Q: How does a nanobody grip a mostly helical surface where acidic and basic side chains mingle with aromatic ones?

The target is an integrase core domain from Eubacteriales: MHKKPINHKRVERIMQECCLFSKSCKKYICTTDSDHDELIADNLIDRDFTAEEPDSKMLSDTTVITTGQGKLYVAGILDLYGDMPVGIAMSTRNDKKLVMDAFDDMIMRGCGKPGCIIHSDRGSTYCATEYRQLISKHDFLCSMSRKGDCWDNAPMESFWGKMKSEWLSDKYDTIQQAKRDVYEYVWHFYPKERPHETFGYLTPDEFYRQGKNEV

The starting nanobody is: QVQLQESGGGLVQAGGSLRLSCTASGRTDSIYPMGWFRQAPGKEREFVATVIWSEDFTDYADSVKGRFTISRDNAKNTVYLQMNSLKPEDTAVYYCAAGLGYGGRRPSYWDYWGQGTQVTVSS

This is the structural model for those sequences.
Amino acid sequence: MHKKPINHKRVERIMQECCLFSKSCKKYICTTDSDHDELIADNLIDRDFTAEEPDSKMLSDTTVITTGQGKLYVAGILDLYGDMPVGIAMSTRNDKKLVMDAFDDMIMRGCGKPGCIIHSDRGSTYCATEYRQLISKHDFLCSMSRKGDCWDNAPMESFWGKMKSEWLSDKYDTIQQAKRDVYEYVWHFYPKERPHETFGYLTPDEFYRQGKNEV
Amino acid sequence: QVQLQESGGGLVQAGGSLRLSCTASGRTDSIYPMGWFRQAPGKEREFVATVIWSEDFTDYADSVKGRFTISRDNAKNTVYLQMNSLKPEDTAVYYCAAGLGYGGRRPSYWDYWGQGTQVTVSS
């Protein structure tokens, strides 16, 4: 197969092009999206992942964990001020209820405020009318990636990658085992114990709480 | 500031049942998990059970699994621990705990604690 050497940079470029034009991204969006494109929100992030204050700019995304009892879908919301997880929900079904439950979890935690941007990809769950209505009810601004642009959600994808590589087991027998590990990572290890050089070695929780300090 | 008030402790014979209650008051709009810990004389405080606000996730110590059931009534800001098939080794002070969005099996994961209620199980 590899009698000719493959240029390392060419492989990286091909993988990057596949990400930008990924059939799973486009196919997932396109196979569910022909009527779906009429509900797409503008992109209010445009790769600007900076946030000057908490509760102003957030990313949302869903990932999957395989267990012996089936798949566990995890919807998460990340505040770009400190890369702080502020909402999470998990379900065996990847549907609009999952993403709405994550939003409700964030609201219950007292995170977000009117005018907050919440960004997602163009997945069908995030474009659901009921989800859009929930966002509008709380005066958030809905934002979505441009068609075929995977880069607008990179910090959230990085968060999932860290969780899976640093904390989750390679194998789970049950949904309960996976849920316990996700909750512990999201609520305790990541926000309170994981050091981050970018924030002067503050944890995400320390950085986020400093920004919310109204002293 | 959140205050937790336990009730329902007492003396019961082995094999019996008790139901503990814990009501949260004060600023409770950000209380997410609630749970129970217990401490026998001369021992460290140990995890008993936890439930998140939606009840989609509960967790139990192995020593009580199948005998104890945690539940909550979010309208009353109250968590319950139904304790069945009680054994003398369940004798302890039971503490209610609540977190500002965090919980789990270690006491350090919890932000607020009740004063405790004594449960005594006689042979």
């Amino acid at each position: 197969m590899h009698k000719k050497p493959i240029n390392h940079k060419r492989v990286e470029r091909i993988m990057q092009e596949c990400c930008l034009f990924s059939k799973s991204c486009k196919k997932y969006i396109c196979t569910t999206d022909s009527d779906h494109d009429e509900l797409i929100a503008d992109n209010l992030i445009d790769r600007d992942f900076t946030a000057e204050e908490p509760d102003s700019k957030m990313l949302s995304d869903t990932t999957v964990i395989t267990t012996g009892q089936g798949k566990l879908y995890v919807a998460g919301i990340l505040d770009l001020y400190g890369d702080m997880p502020v909402g999470i929900a998990m379900s065996t079904r990847n549907d609009k209820k999952l993403v709405m439950d994550a939003f409700d979890d964030m609201i219950m935690r007292g995170c977000g405020k009117p005018g907050c941007i919440i960004h997602s990809d163009r997945g069908s769950t995030y474009c659901a009318t009921e989800y859009r209505q929930l966002i509008s009810k709380h005066d958030f601004l809905c934002s979505m990636s441009r068609k075929g642009d995977c880069w607008d959600n990179a910090p959230m994808e990085s968060f999932w990658g860290k969780m899976k590589s640093e904390w989750l087991s390679d194998k789970y027998d049950t949904i309960q085992q996976a849920k316990r590990d996700v909750y512990e990572y999201v609520w305790h290890f990541y926000p309170k114990e994981r050091p981050h050089e970018t924030f002067g070695y503050l944890t995400p929780d320390e950085f986020y709480r400093q920004g919310k300090n109204e002293v | 500031q959140v205050q937790l008030q336990e009730s329902g402790g007492g003396l019961v014979q082995a094999g019996g049942s008790l139901r503990l209650s814990c009501t949260a008051s004060g600023r409770t709009d950000s209380i997410y998990p609630m749970g129970w810990f217990r401490q026998a004389p001369g021992k460290e405080r140990e995890f008993v059970a936890t439930v998140i606000w939606s009840e989609d996730f509960t967790d139990y110590a192995d020593s009580v699994k199948g005998r104890f059931t945690i539940s909550r009534d979010n309208a009353k800001n109250t968590v319950y621990l139904q304790m069945n098939s009680l054994k003398p080794e369940d004798t302890a002070v039971y503490y209610c705990a609540a977190g500002l969005g965090y919980g789990g099996r270690r006491p350090s994961y919890w932000d607020y604690w009740g004063q405790g209620t004594q449960v005594t199980v006689s042979s």

A: It has to cover nonpolar surface while satisfying nearby charges. Every structure and binding outcome here comes from computation rather than experiment. Numbering runs sequentially along each chain, not by an antibody scheme.

Q: What comes of Y to F at position 32 in CDR1, S to Y at 54 and E to Q at 55 in CDR2, and G to T at 101 in CDR3?

A: A predicted gain, making this variant the current lead. The pose shifts, and binder position 32 trades its hydrogen bond with target D105 for packing against R109. Previously unengaged, positions 54 and 55 now lie against target M108 and hydrogen-bond to Y183, respectively, while 101 loses its backbone bond to R109. No mutation can be credited alone.

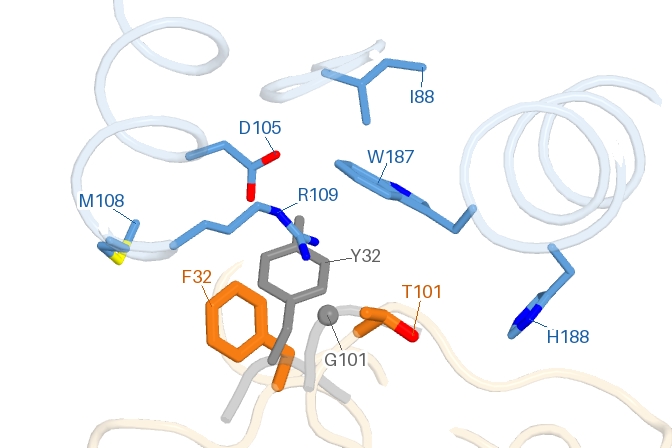
Y to F at position 32 and G to T at 101, with old side chains gray, new ones orange and target residues, including D105 and R109, blue. Each close-up shows one of several predicted models, with close polar atoms joined by dashes; only those that persist from model to model count as bonds in the text.

Q: What about I to V at position 52, D to I at 59, Y to R at 102 and G to A at 104?

A: Predicted affinity is far lower, with no reliable placement. In the current lead, binder I52 touches target Y183, D59 pairs with target R180, Y102 rests against target Y183 and W187, and G104 has no lasting partner. Removing both the salt bridge and the ring may be too costly.

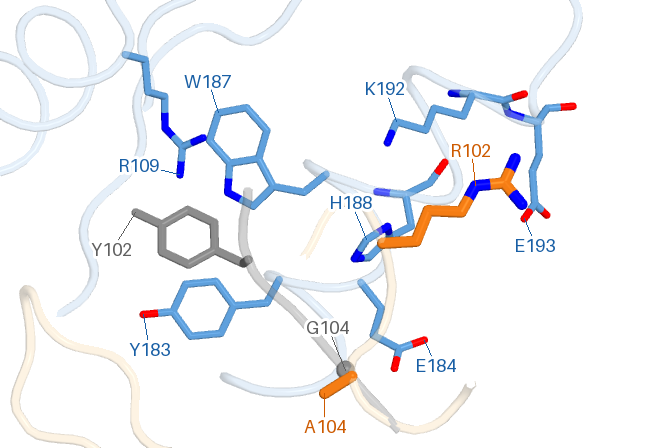
Y to R at position 102 and G to A at 104, overlaid on the earlier pose near target Y183, W187 and H188.

Q: And F to Y at position 57 with L to E at 100?

A: The pair is predicted to strengthen binding and is carried forward. The binder's ring at 57 keeps target K179 and Y183 but leaves Q176 and R180. Position 100, which only grazed target R109, now makes a backbone hydrogen bond with it, and binder Y54 bonds to it too. Those bonds may outweigh the lost contacts.

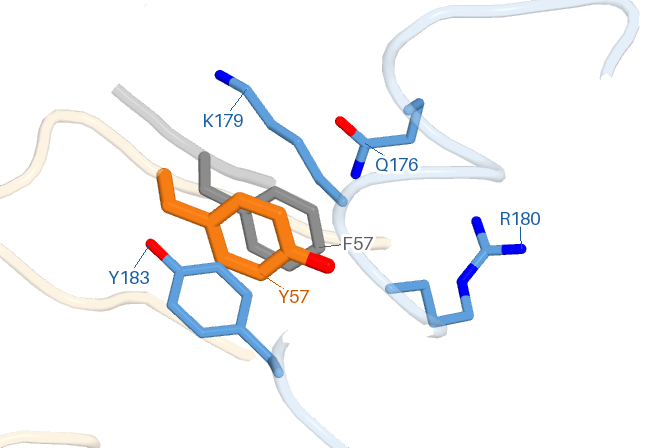
F to Y at position 57, beside target Q176, K179, R180 and Y183.

Q: What follows from F to Y at position 32 and P to S at 33?

A: Predicted affinity is higher, so this becomes the current lead. With its hydroxyl restored, binder Y32 hydrogen-bonds to target D105 and W187 and packs against both, as well as R109. Position 33 has no stable contact either way. Elsewhere, binder R106 gains a salt bridge to target E184, while binder Y54 loses hydrogen bonds to D105 and R109.

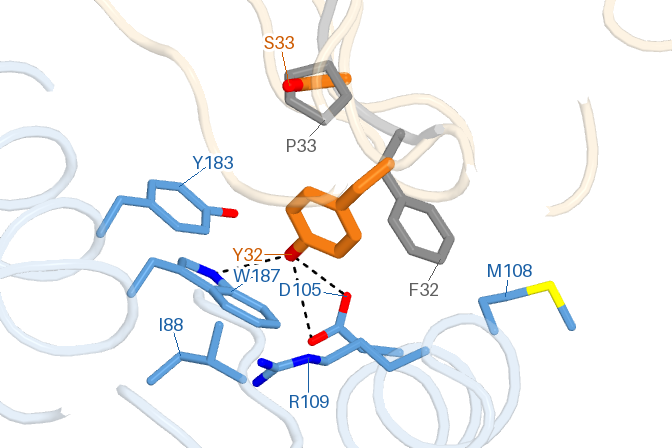
F to Y at position 32 and P to S at 33, near target D105, R109 and W187.

Q: How about Y to F at position 57 with D to L at 59?

A: This is a predicted loss. Binder F57 regains target Q176 and R180, but L59 merely leans on R180, giving up aspartate's salt bridge there and its hydrogen bond to Q176. The missing carboxylate is the likelier cause.

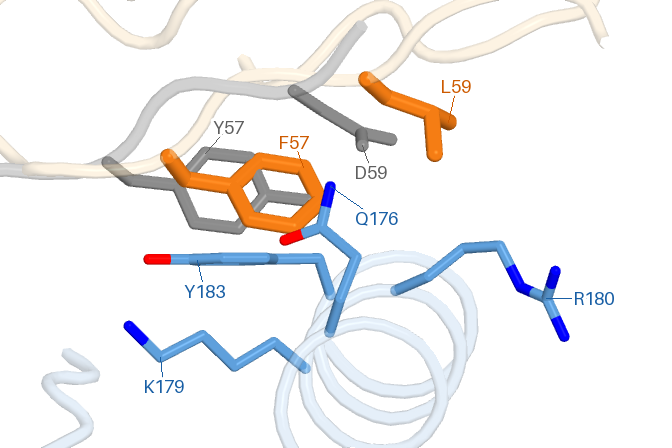
Y to F at position 57 and D to L at 59, with target Q176 and R180.

Q: Suppose we take Y to Q at position 32, Y to I at 54, Q to R at 55 and Y to L at 102?

A: They are predicted to weaken binding greatly, and no dependable pose emerges. The replaced tyrosines covered target D105, M108 and W187, while binder Q55 hydrogen-bonded to target D105, Y183 and the I88 backbone. With all three loops altered, blame cannot be assigned.

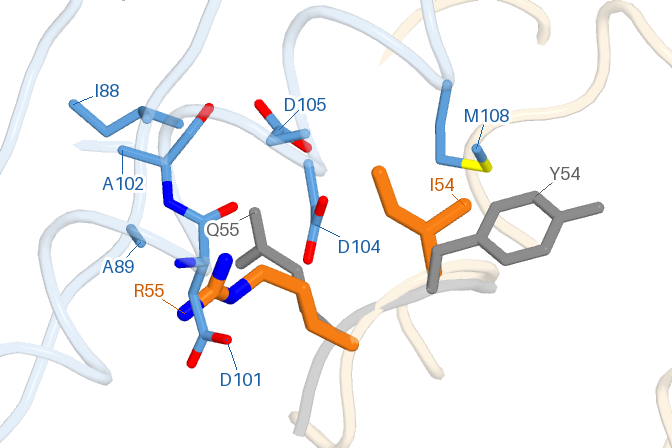
Q to R at position 55 and Y to I at 54, superimposed on the earlier pose near target I88, D105 and M108.

Q: And Y to E at position 54, Y to W at 57 and Y to F at 109?

A: A large predicted loss, with the placement uncertain. Plausibly, a charge suits target M108 poorly, tryptophan crowds target K179 and Y183, or the hydrogen bond from binder Y109 to target E184 is missed.

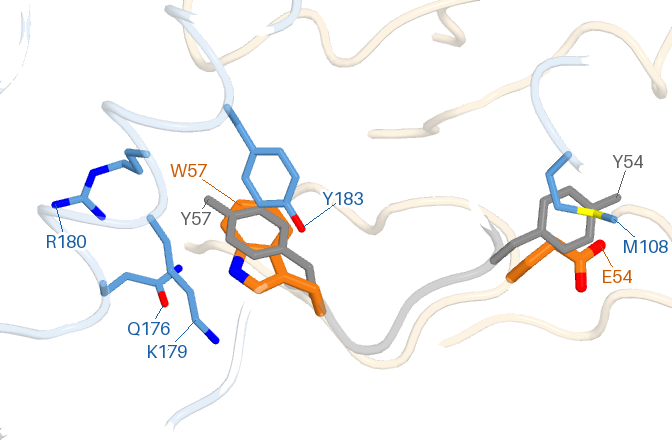
Y to W at position 57 and Y to E at 54, overlaid on the earlier pose near target M108, K179 and Y183.

Q: What happens with I to A at position 52, Y to R at 54, E to L at 100 and Y to R at 109?

A: These are predicted to diminish binding sharply. The nanobody sits differently, with position 52 leaving target Y183 and 54 leaving M108. Binder L100 finds a backbone bond to target R180, but the new arginine at 109 lies by the target's like-charged K192, where tyrosine had engaged E184 and H188.

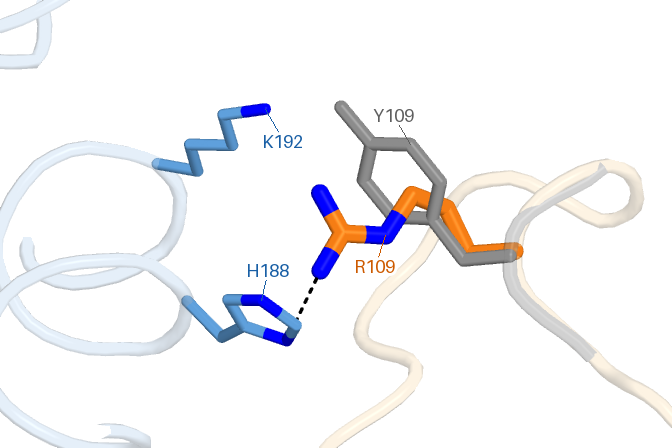
Y to R at position 109 near target H188 and K192, with the old binder overlaid on the new pose.

Q: What of R to D at position 105 and Y to S at 109?

A: Predicted affinity is lower. Binder position 105 sheds a possible repulsion with target R180, but also its packing there. Serine at 109 loses target E184 and only brushes H188, probably being too short to replace the ring.

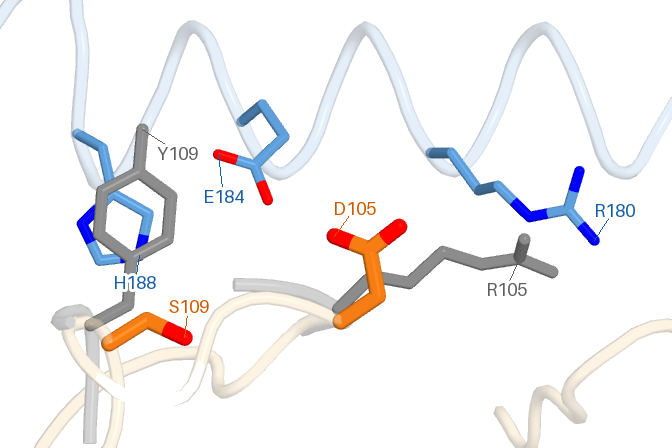
R to D at position 105 and Y to S at 109, beside target R180, E184 and H188.

Q: And Y to R at position 102 with Y to T at 109?

A: The predicted loss is large, and no convincing complex forms. These CDR3 tyrosines together covered target Y183, E184, W187 and H188, suggesting that this helical face prefers broad rings.

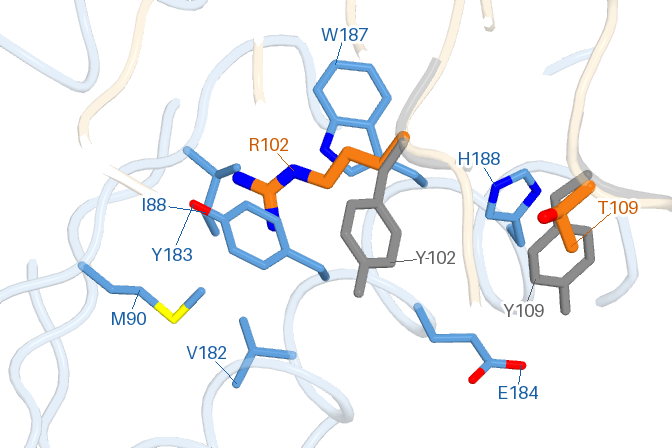
Y to R at position 102 and Y to T at 109, placed on the earlier pose near target Y183, E184, W187 and H188.

Q: How do Y to F at position 57, G to A at 99 and W to Y at 110 fare?

A: They are predicted to boost binding, and the variant becomes the current lead. Binder F57 adds target Q176 to its packing against K179 and Y183. Positions 99 and 110 have no persistent target partner before or after, so contacts cannot explain any contribution of theirs. The result also points to leucine at 59 as the earlier liability.

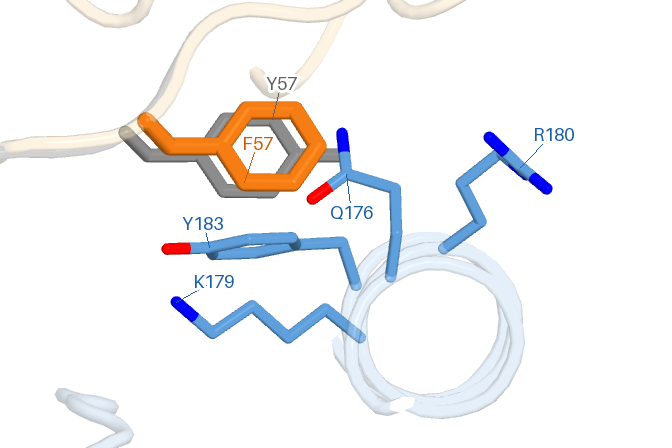
Y to F at position 57, with target Q176, K179, R180 and Y183.

Q: What about Q to Y at position 55, T to S at 58 and Y to W at 109?

A: Predicted affinity is much lower. Binder Y55 keeps a bond to target D105 and touches M108, but lacks glutamine's bonds to I88 and Y183. Position 58 retains its backbone bond to target Q176. Binder W109 still packs but no longer hydrogen-bonds to target E184, which also loses its salt bridge with binder R106. Bulk seems a poor substitute for these polar links.

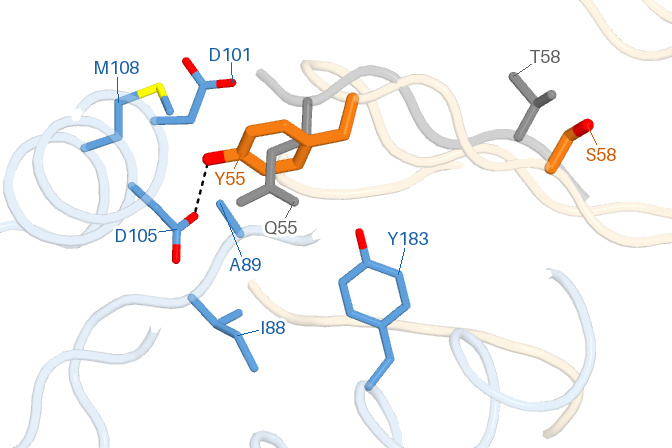
Q to Y at position 55 and T to S at 58, with target I88, D105, M108 and Y183.

Q: And Y to M at position 102, R to K at 105 and Y to D at 109?

A: This combination is predicted to weaken binding severely, leaving the pose unresolved. Lysine preserves the charge that sat near target R180, but both rings disappear, and aspartate at 109 might repel target E184.

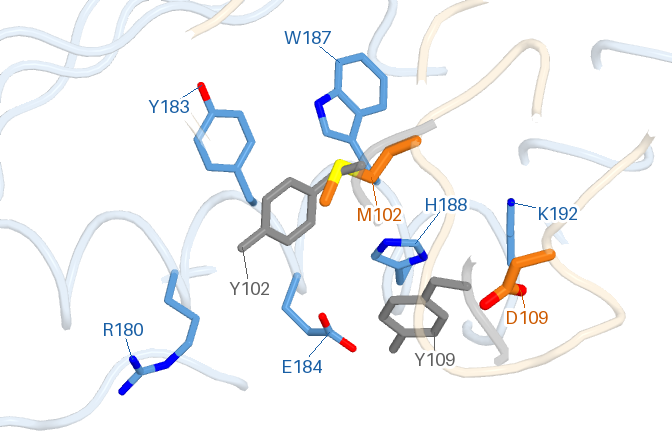
Y to M at position 102 and Y to D at 109, near target Y183, E184, W187 and H188.

Q: What results from Y to G at position 54, Q to S at 55 and T to G at 101?

A: A steep predicted loss, without a trustworthy pose. Shortening binder residues 54 and 55 probably sacrifices packing on target M108 and glutamine's hydrogen bonds. Binder T101 only skimmed target H188, though added glycines may loosen the loops.

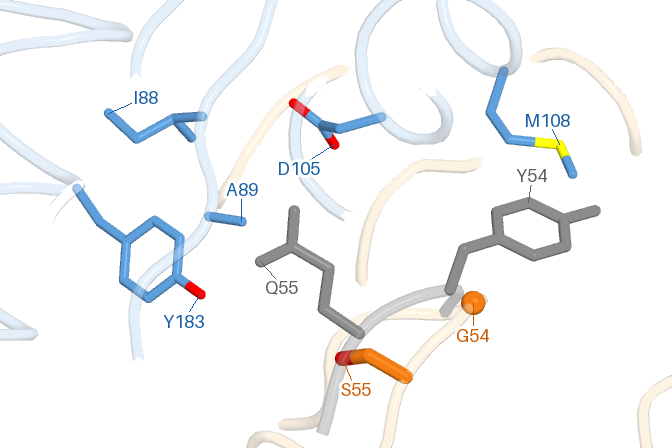
Q to S at position 55 and Y to G at 54, overlaid on the earlier pose near target I88, D105, M108 and Y183.

Q: And Y to K at position 54, F to W at 57 and Y to E at 102?

A: Predicted affinity is far lower, and the new contacts cannot be read reliably. Charges replace rings that lay against target M108, Y183 and W187, which likely disfavors burial, and tryptophan may not fit beside target Q176 and K179.

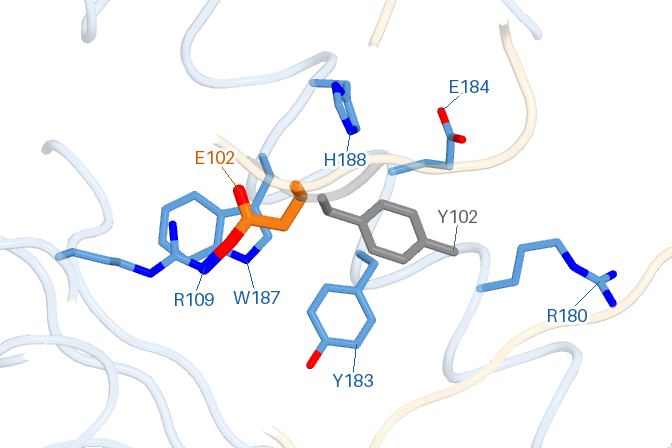
Y to E at position 102, near target Y183, E184, W187 and H188.

Q: Which design is best overall?

A: The current lead, with a large predicted gain over the start and a confidently modelled interface. Its net mutations are P to S at position 33, S to Y at 54, E to Q at 55, G to A at 99, L to E at 100, G to T at 101 and W to Y at 110.

Its sequence is: QVQLQESGGGLVQAGGSLRLSCTASGRTDSIYSMGWFRQAPGKEREFVATVIWYQDFTDYADSVKGRFTISRDNAKNTVYLQMNSLKPEDTAVYYCAAAETYGGRRPSYYDYWGQGTQVTVSS

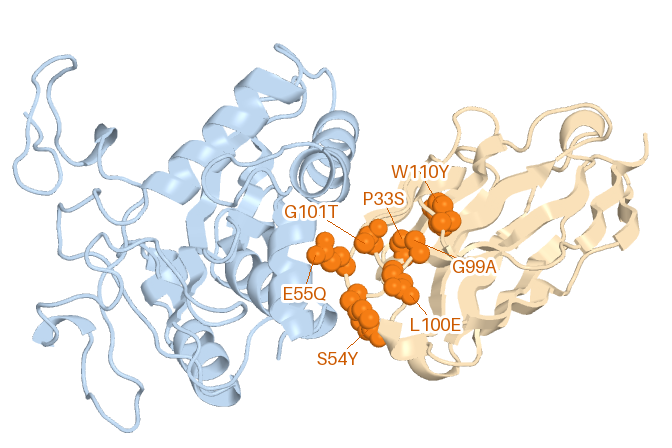
The whole final complex, with the target pale blue, the binder pale orange and side chains that differ from the start as orange spheres.

Q: What does this target want from a binder?

A: The predictions favor rings supported by polar bonds, although grouped mutations make each preference an inference. In CDR1, they favor tyrosine at 32, bonding to target D105 and W187. In CDR2, they favor isoleucine at 52 and phenylalanine at 57 against target Y183, tyrosine at 54 on M108, glutamine at 55 linking I88, D105 and Y183, and aspartate at 59 opposite R180. In CDR3, tyrosines at 102 and 109 cover the target helix from Y183 to H188, while arginine at 106 pairs with E184. They disfavor charged or small replacements at binder positions 54, 102 and 109, a nonpolar residue at 59, and larger side chains that cost hydrogen bonds at 55 or 109.